# Tuning a nanobody against a plant glutaredoxin-like protein

The starting design is a 122-residue nanobody (VHH) that sits on a helical face of its target, a putative glutaredoxin-like protein (plant II, thioredoxin-like fold) from Pentapetalae.

Target: MDRVKDLASKSAAVIFTKSTCCMCHSIKALFYDLGASPAVYEVDHDPDMERALRRLGCNPAFPAVFVGGKYVGSAKDVISLHVDGTLKQKLIEARAIWL

Starting design: EVQLVESGGGVVQPGRSLRLSCAASGFTDSWYVDHWVRQAPGKGLEWIGNIFSDGGIVYNPSLKSLVTISRDDSTNTLYLQMNSLRAEDTAIYYCARVTFDLHGTGGLFEYWGKGTLVTVSS

The predicted pose of the binder on its target:
């Protein structure tokens, strides 16, 4: 079983990050502001995990974001969903936040 | 033409305070995030914090007690206030703006200033 798929399925919201990525910090903060508690995995020293993300068809752009076990995208994708209200809805559906 | 220009760097004694500025010009209205980042000699980039276009501010937890980020929207100028400076705060300080083309087919765009050097030395 691919480790990335396993980690992404164990939490309602999962964010893979690099420490040098400015938008990784911003997207984490957005999730916390929406009331979510995402599982955050820093891949700075885990090249096997980065390769696994590529094999799943996830562009290695960071952050790499999963909601309800499904790949959502990176920073632009998350911001786009947030602006149109879809991100909050996806988090509710995944039980990452409660109304 | 978009531009970010940092200023306010220089040599400062330990224990003193310093405020850095980042003047942004040529940017159109869009959703964006402004960041402060620093790089000490021989080290990698260290993220200091960000301010969202709607005013939300986030800090690196390890630096939160030492710095304050603010922005003057009337002058489109980002500020970094640093207090009780120590030799370990010696670094090149960069501002960066990340913009999003949420309307069209464009993507995420990162713009960086050239940096301003802060040297903390007796």
């Amino acid at each position: 079983m691919d480790r990335v798929k396993d980690l992404a399925s164990k939490s309602a919201a999962v964010i893979f990050t690099k420490s040098t990525c400015c938008m990784c910090h911003s997207i984490k903060a957005l999730f916390y502001d929406l009331g979510a508690s995402p599982a955050v995995y820093e891949v700075d020293h885990d090249p096997d995990m980065e390769r696994a993300l590529r094999r799943l068809g996830c562009n290695p752009a960071f952050p790499a974001v999963f909601v309800g076990g499904k790949y959502v995208g990176s920073a632009k994708d998350v911001i786009s969903l947030h602006v149109d209200g879809t991100l909050k809805q996806k988090l509710i559906e995944a039980r990452a936040i409660w109304l | 033409e978009v531009q970010l220009v940092e200023s306010g760097g220089g040599v400062v004694q330990p224990g003193r305070s310093l405020r850095l500025s980042c003047a942004a010009s040529g940017f159109t209205d869009s959703w964006y995030v402004d960041h402060w980042v620093r790089q000490a000699p021989g080290k990698g980039l260290e993220w200091i914090g960000n301010i969202f276009s709607d005013g939300g501010i986030v800090y690196n937890p390890s630096l939160k007690s030492l710095v304050t980020i603010s922005r003057d929207d009337s002058t489109n100028t980002l500020y970094l206030q640093m207090n009780s400076l120590r030799a370990e705060d010696t670094a090149i300080y960069y501002c960066a703006r990340v913009t999003f083309d949420l309307h069209g087919t464009g993507g995420l765009f990162e713009y960086w200033g050239k940096g301003t050097l802060v040297t903390v030395s007796s």

All structures and binding effects here are computed, not measured. Numbering is sequential along each chain, with no antibody scheme applied.

On one target helix, Cys22 meets binder His35, Trp47 and Trp112, and Met23 meets binder Val33, Val98 and Phe100. CDR2 covers target Ser26 and Ala29. Binder Trp31, Phe100 and Leu102 gather around target Ile79 in a second helical stretch.

## CDR2 and the central contacts

Step 1 is G56L, at a CDR2 glycine with no stable target contact. Predicted binding is stronger, and this becomes the best design so far. Leu56 rests against target Asp33, probably adding contact surface where glycine offers none.

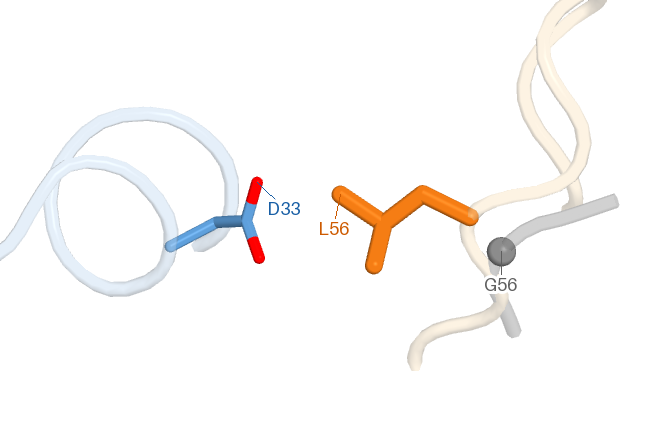
G56L beside target Asp33, with the old residue gray, the new one orange and the target blue. The close-ups each come from a single predicted structure, whose polar contacts are dashed; some don't hold up in repeat predictions, and the text doesn't count them.

Step 2 tries W31S/V33T/L56N. Binder Trp31 touches target Ile79 and Val83, Val33 touches target Met23, and Leu56 touches target Asp33. Computed binding goes down sharply, so the mutations are dropped. The variant cannot be placed reliably. Making three hydrophobic contact residues polar plausibly costs packing, though their shares cannot be separated.

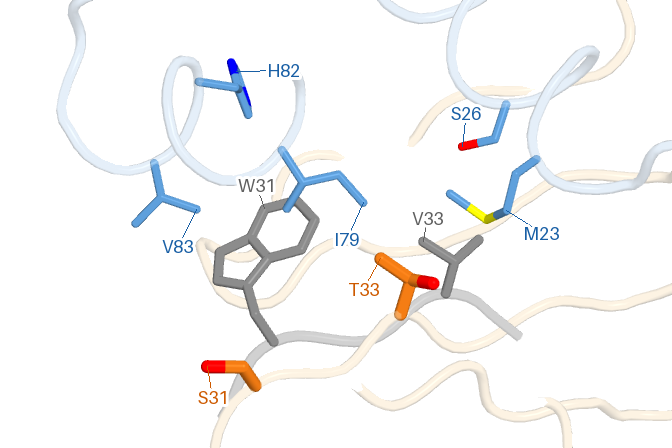
V33T and W31S with target Met23, Ser26, Ile79, His82 and Val83.

Step 3 is F52I/V58Y/F100T. Binder Phe52 lies on target Ser26, Val58 on target Ala29, and Phe100 across target Met23, Ala75, Lys76 and Ile79. The set is predicted to weaken binding greatly and is discarded. No dependable pose emerges. Losing a ring that bridges both helical stretches could matter, but so could either CDR2 mutation.

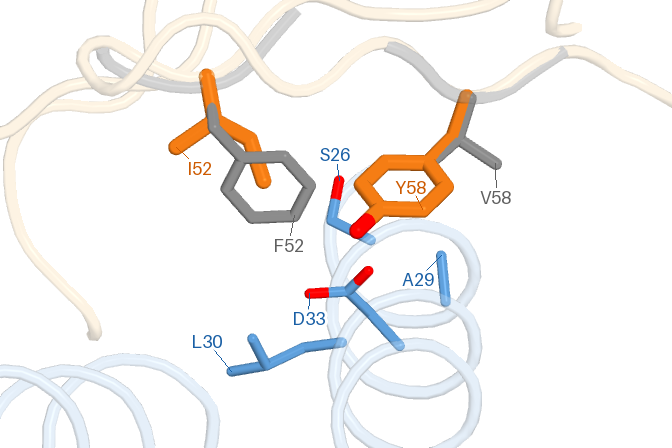
V58Y and F52I laid onto the earlier pose, with target Ser26, Ala29, Leu30 and Asp33.

## CDR3 and CDR1 along the second helical stretch

Step 4, G106A, changes a CDR3 glycine whose backbone hydrogen-bonds to target Lys76. Predicted binding is about the same, and glycine stays. Ala106 keeps the bond, and its methyl group apparently adds little.

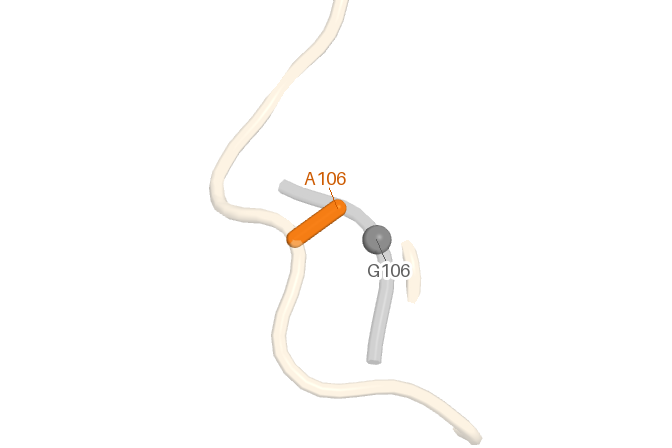
G106A with the old binder laid onto the new pose and no target residue near enough to draw.

Step 5 combines D29E/W31Y/T105G. Binder Asp29 has no lasting contact, Trp31 covers target Ile79 and Val83, and Thr105 grazes target Lys76. Computed binding goes up, and all three join Leu56 in the best design so far. Tyr31 covers the same pair, Glu29 remains free and Gly105 still grazes the lysine. The contacts do not explain the gain, and no single mutation can claim it.

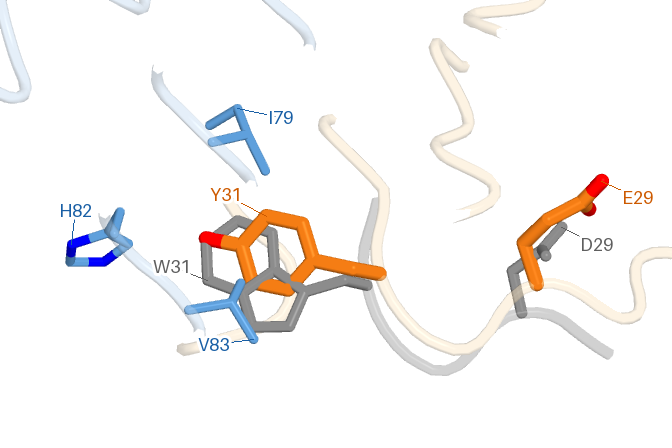
W31Y and D29E, shown with target Ile79, His82 and Val83.

## CDR2 near target Ala29

Step 6 is V58L, at a valine that touches only target Ala29. This is predicted to boost binding greatly and is carried forward. Leu58 reaches target Ala29, Leu30 and Asp33. Leucine is longer than valine and branches farther from the backbone, which probably lets it lie along the helix.

Neighboring contacts shift too. Binder Trp47 gains target Ala29, and Phe52 trades target Ser26 for Leu30 and His82. Binder Leu56 lets go of target Asp33, and Leu102 of target Ser80. Part of the benefit may come from this reseating.

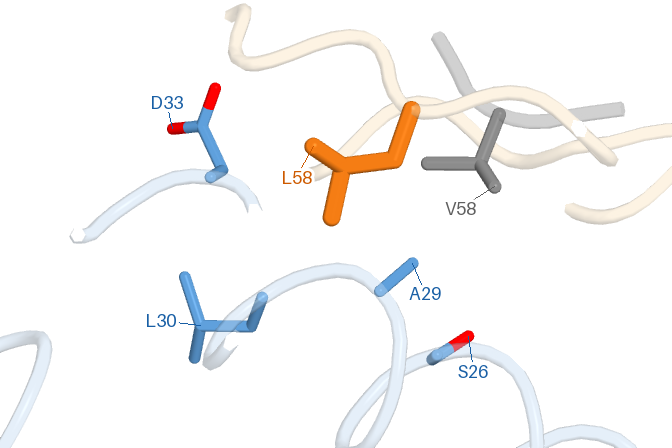
V58L with target Ser26, Ala29, Leu30 and Asp33.

## The CDR3 loop around target Lys76

Step 7, H103D, replaces a histidine with no regular target partner. Computed binding holds level, so His103 stays. Asp103 finds no partner either, which likely explains why its charge matters little.

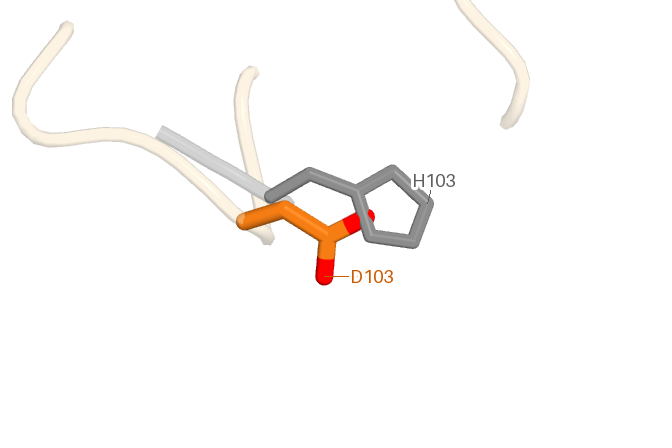
H103D, with no target residue close enough to show.

Step 8 puts G106L at the glycine whose backbone bonds to target Lys76. Predicted binding hardly moves, and the mutation is not kept. Leu106 only brushes the lysine, suggesting that this hydrogen bond is dispensable.

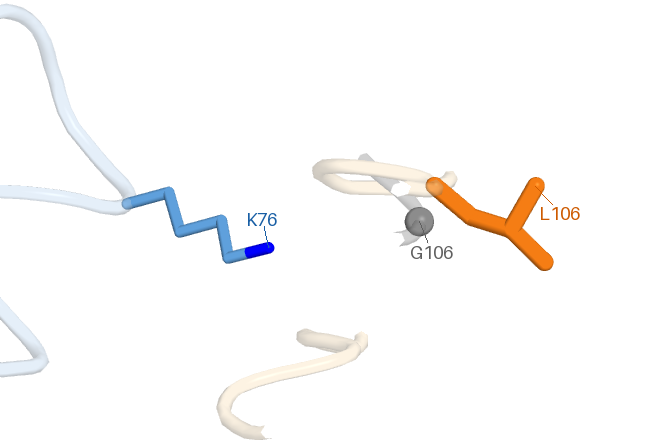
G106L beside target Lys76.

Step 9 is I57T/G105D/G107D. Binder Ile57 has no persistent contact, and both glycines skim target Lys76. Binding is predicted to stay much the same, and the set is left out. Asp105 still skims the lysine, Thr57 and Asp107 hold no contact, and binder Leu102 picks up target Ile79 and Ser80. Neither aspartate forms a salt bridge, perhaps because both remain in solvent.

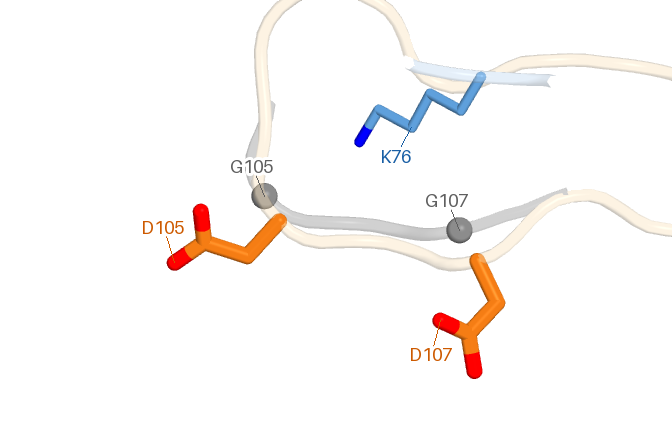
G105D and G107D with target Lys76.

## The CDR1 aromatic and the CDR2 face

Step 10, Y31F, removes the hydroxyl from the ring lying on target Ile79 and Val83. Computed binding is essentially unchanged, so tyrosine remains. Phe31 keeps both contacts, although binder Phe52 loses target Leu30. The ring seems sufficient for this hydrophobic patch.

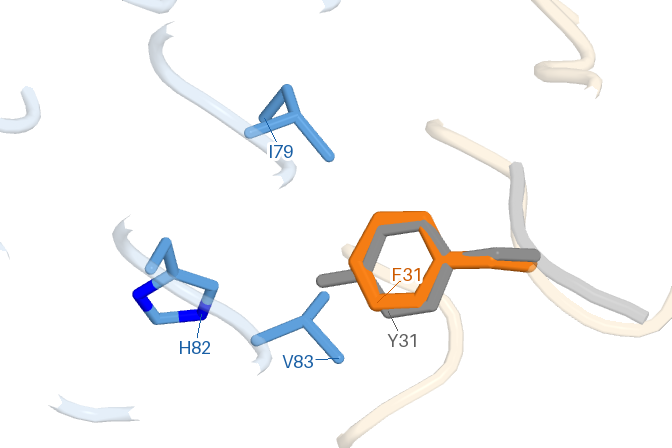
Y31F with target Ile79, His82 and Val83.

Step 11 tries D54T/L58Y/L108D. Binder Asp54 hydrogen-bonds to target His82, Leu58 spans target Ala29, Leu30 and Asp33, and Leu108 just reaches target Ala75. Predicted binding is weaker, and the set is dropped.

Thr54 loses the bond, Tyr58 lies on target Ala29 and Tyr32, and Asp108 meets target Lys76. Binder Phe52 moves from target Ile79 and His82 to Ser26, which binder Asn50 now presses against, while Trp47 swaps target Ala29 for Cys22. The missing bond and the bulkier tyrosine may both unsettle CDR2.

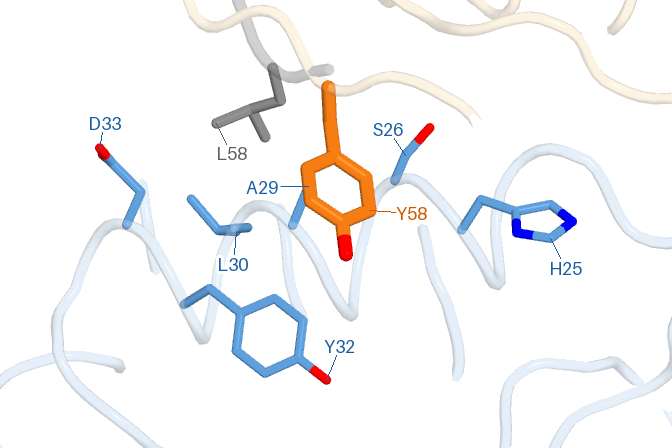
L58Y with target His25, Ser26, Ala29, Leu30, Tyr32 and Asp33.

## The CDR3 glycines

Step 12, G106K, returns to the glycine bonded through its backbone to target Lys76. There is no real change in computed binding, and Gly106 stays. Lys106 makes no stable contact, again suggesting that little depends on this position.

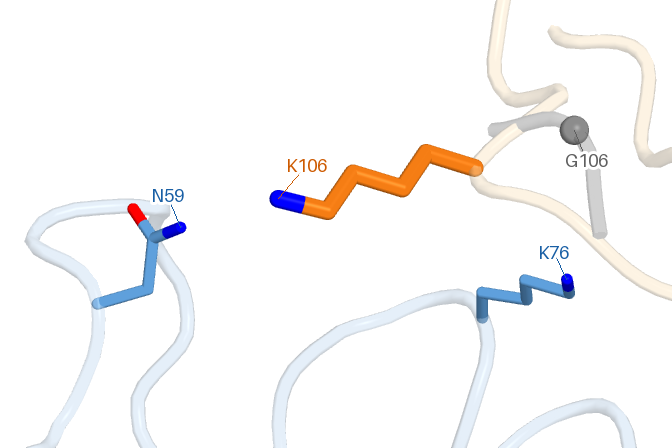
G106K with target Asn59 and Lys76.

Step 13 is G105S, where glycine lightly touches target Lys76. Predicted binding is similar, so serine is not adopted. Ser105 touches just as lightly, and binder Leu102 gains target Ser80. This edge of the loop appears permissive.

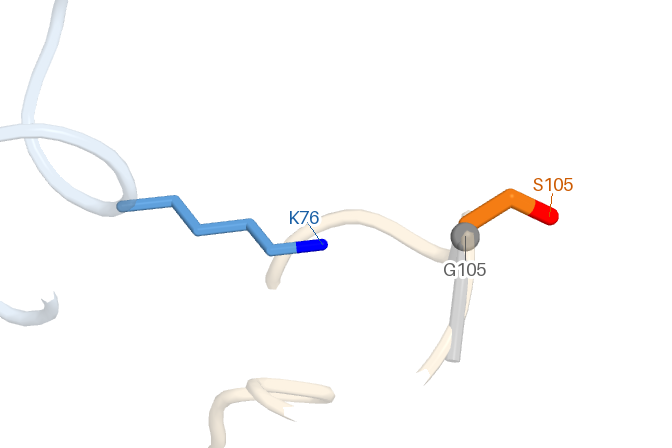
G105S next to target Lys76.

## Along the helix from target Cys22 to Asp33

Step 14 combines V33W/N50Q/G106D. Binder Val33 sits on target Met23, Asn50 hydrogen-bonds to target Ser26, and the Gly106 backbone bonds to target Lys76. The combination is predicted to diminish binding severely and is discarded. There is no trustworthy pose to inspect. Since position 106 tolerates other residues, crowding at 33 or 50 is the likelier cause, though neither is tested alone.

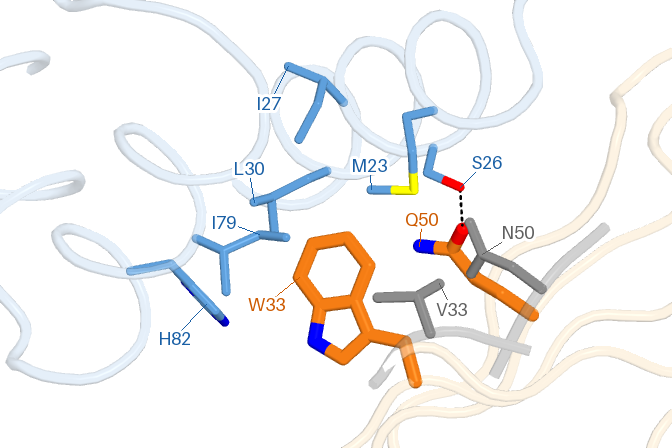
V33W and N50Q with target Met23, Ser26, Ile27, Leu30, Ile79 and His82.

Step 15, H35I, replaces the histidine against target Cys22. Computed binding goes down, so His35 stays. Ile35 touches the same cysteine, leaving the loss unexplained by contacts. Histidine's flat shape or polarity may suit the site better.

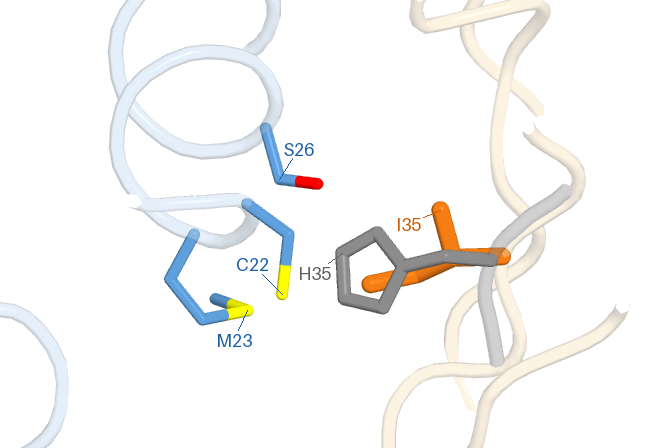
H35I with target Cys22, Met23 and Ser26.

Step 16 is Y31F/L58I/G105Q. Binder Tyr31 covers target Ile79 and Val83, Leu58 spans target Ala29, Leu30 and Asp33, and Gly105 grazes target Lys76. Predicted binding is far weaker, and none is kept.

Phe31 retains its contacts, Gln105 has no steady partner, and Ile58 reaches only target Ala29. Binder Trp47 loses that alanine, while Leu102 gains target Ser80. With Y31F neutral alone and position 105 otherwise tolerant, L58I is the main suspect, though it is not isolated. Isoleucine branches near the backbone, like valine, and shows the same limited reach.

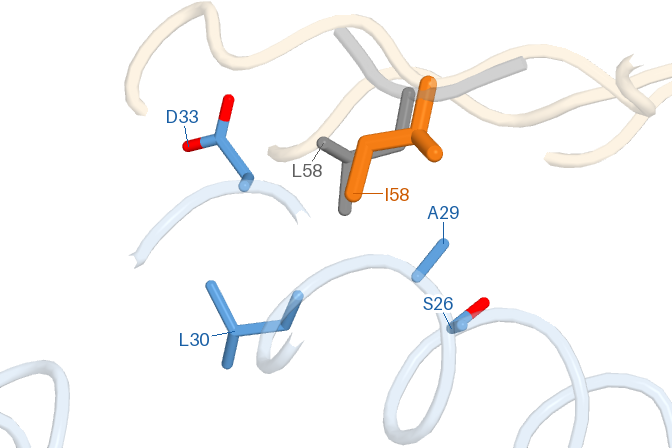
L58I with target Ser26, Ala29, Leu30 and Asp33.

## The whole interface

The best design overall carries D29E/W31Y/G56L/V58L/T105G, and its predicted binding is far stronger than the starting design's, with a confidently modelled interface.

Final design: EVQLVESGGGVVQPGRSLRLSCAASGFTESYYVDHWVRQAPGKGLEWIGNIFSDGLILYNPSLKSLVTISRDDSTNTLYLQMNSLRAEDTAIYYCARVTFDLHGGGGLFEYWGKGTLVTVSS

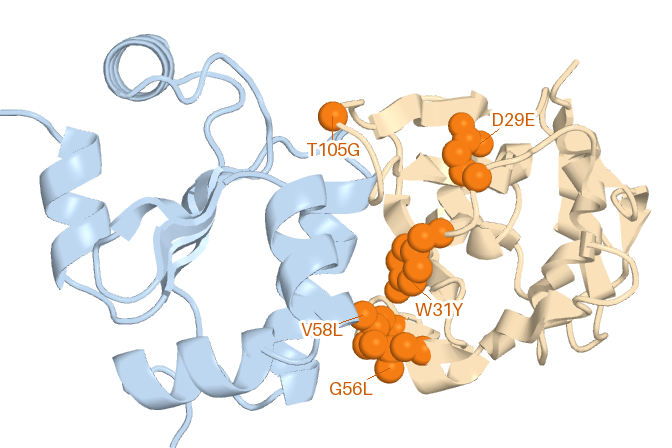
The final complex, with the target pale blue, the binder pale orange and side chains that differ from the start as orange spheres.

The predictions favor a binder that covers both helical stretches with well-fitted hydrophobic side chains. The clearest preference is leucine at binder position 58, reaching target Ala29, Leu30 and Asp33. Tyrosine or phenylalanine at 31 suits target Ile79 and Val83, and histidine at 35 is favored over isoleucine beside target Cys22. Leucine at 56 helps when introduced, although its contact later disappears.

In the final model, binder Phe52 and Phe100 bridge the two stretches, Val33 sits on target Met23, and Asn50 and Asp54 hydrogen-bond to target Ser26 and His82, respectively. These look worth keeping, though they are only mutated in groups. Those groups argue against small polar replacements for the hydrophobic contacts, extra bulk at 33 and 50, and isoleucine or tyrosine at 58. Binder positions 103 and 105 to 107 tolerate change, but adding charge or bulk there brings no predicted gain.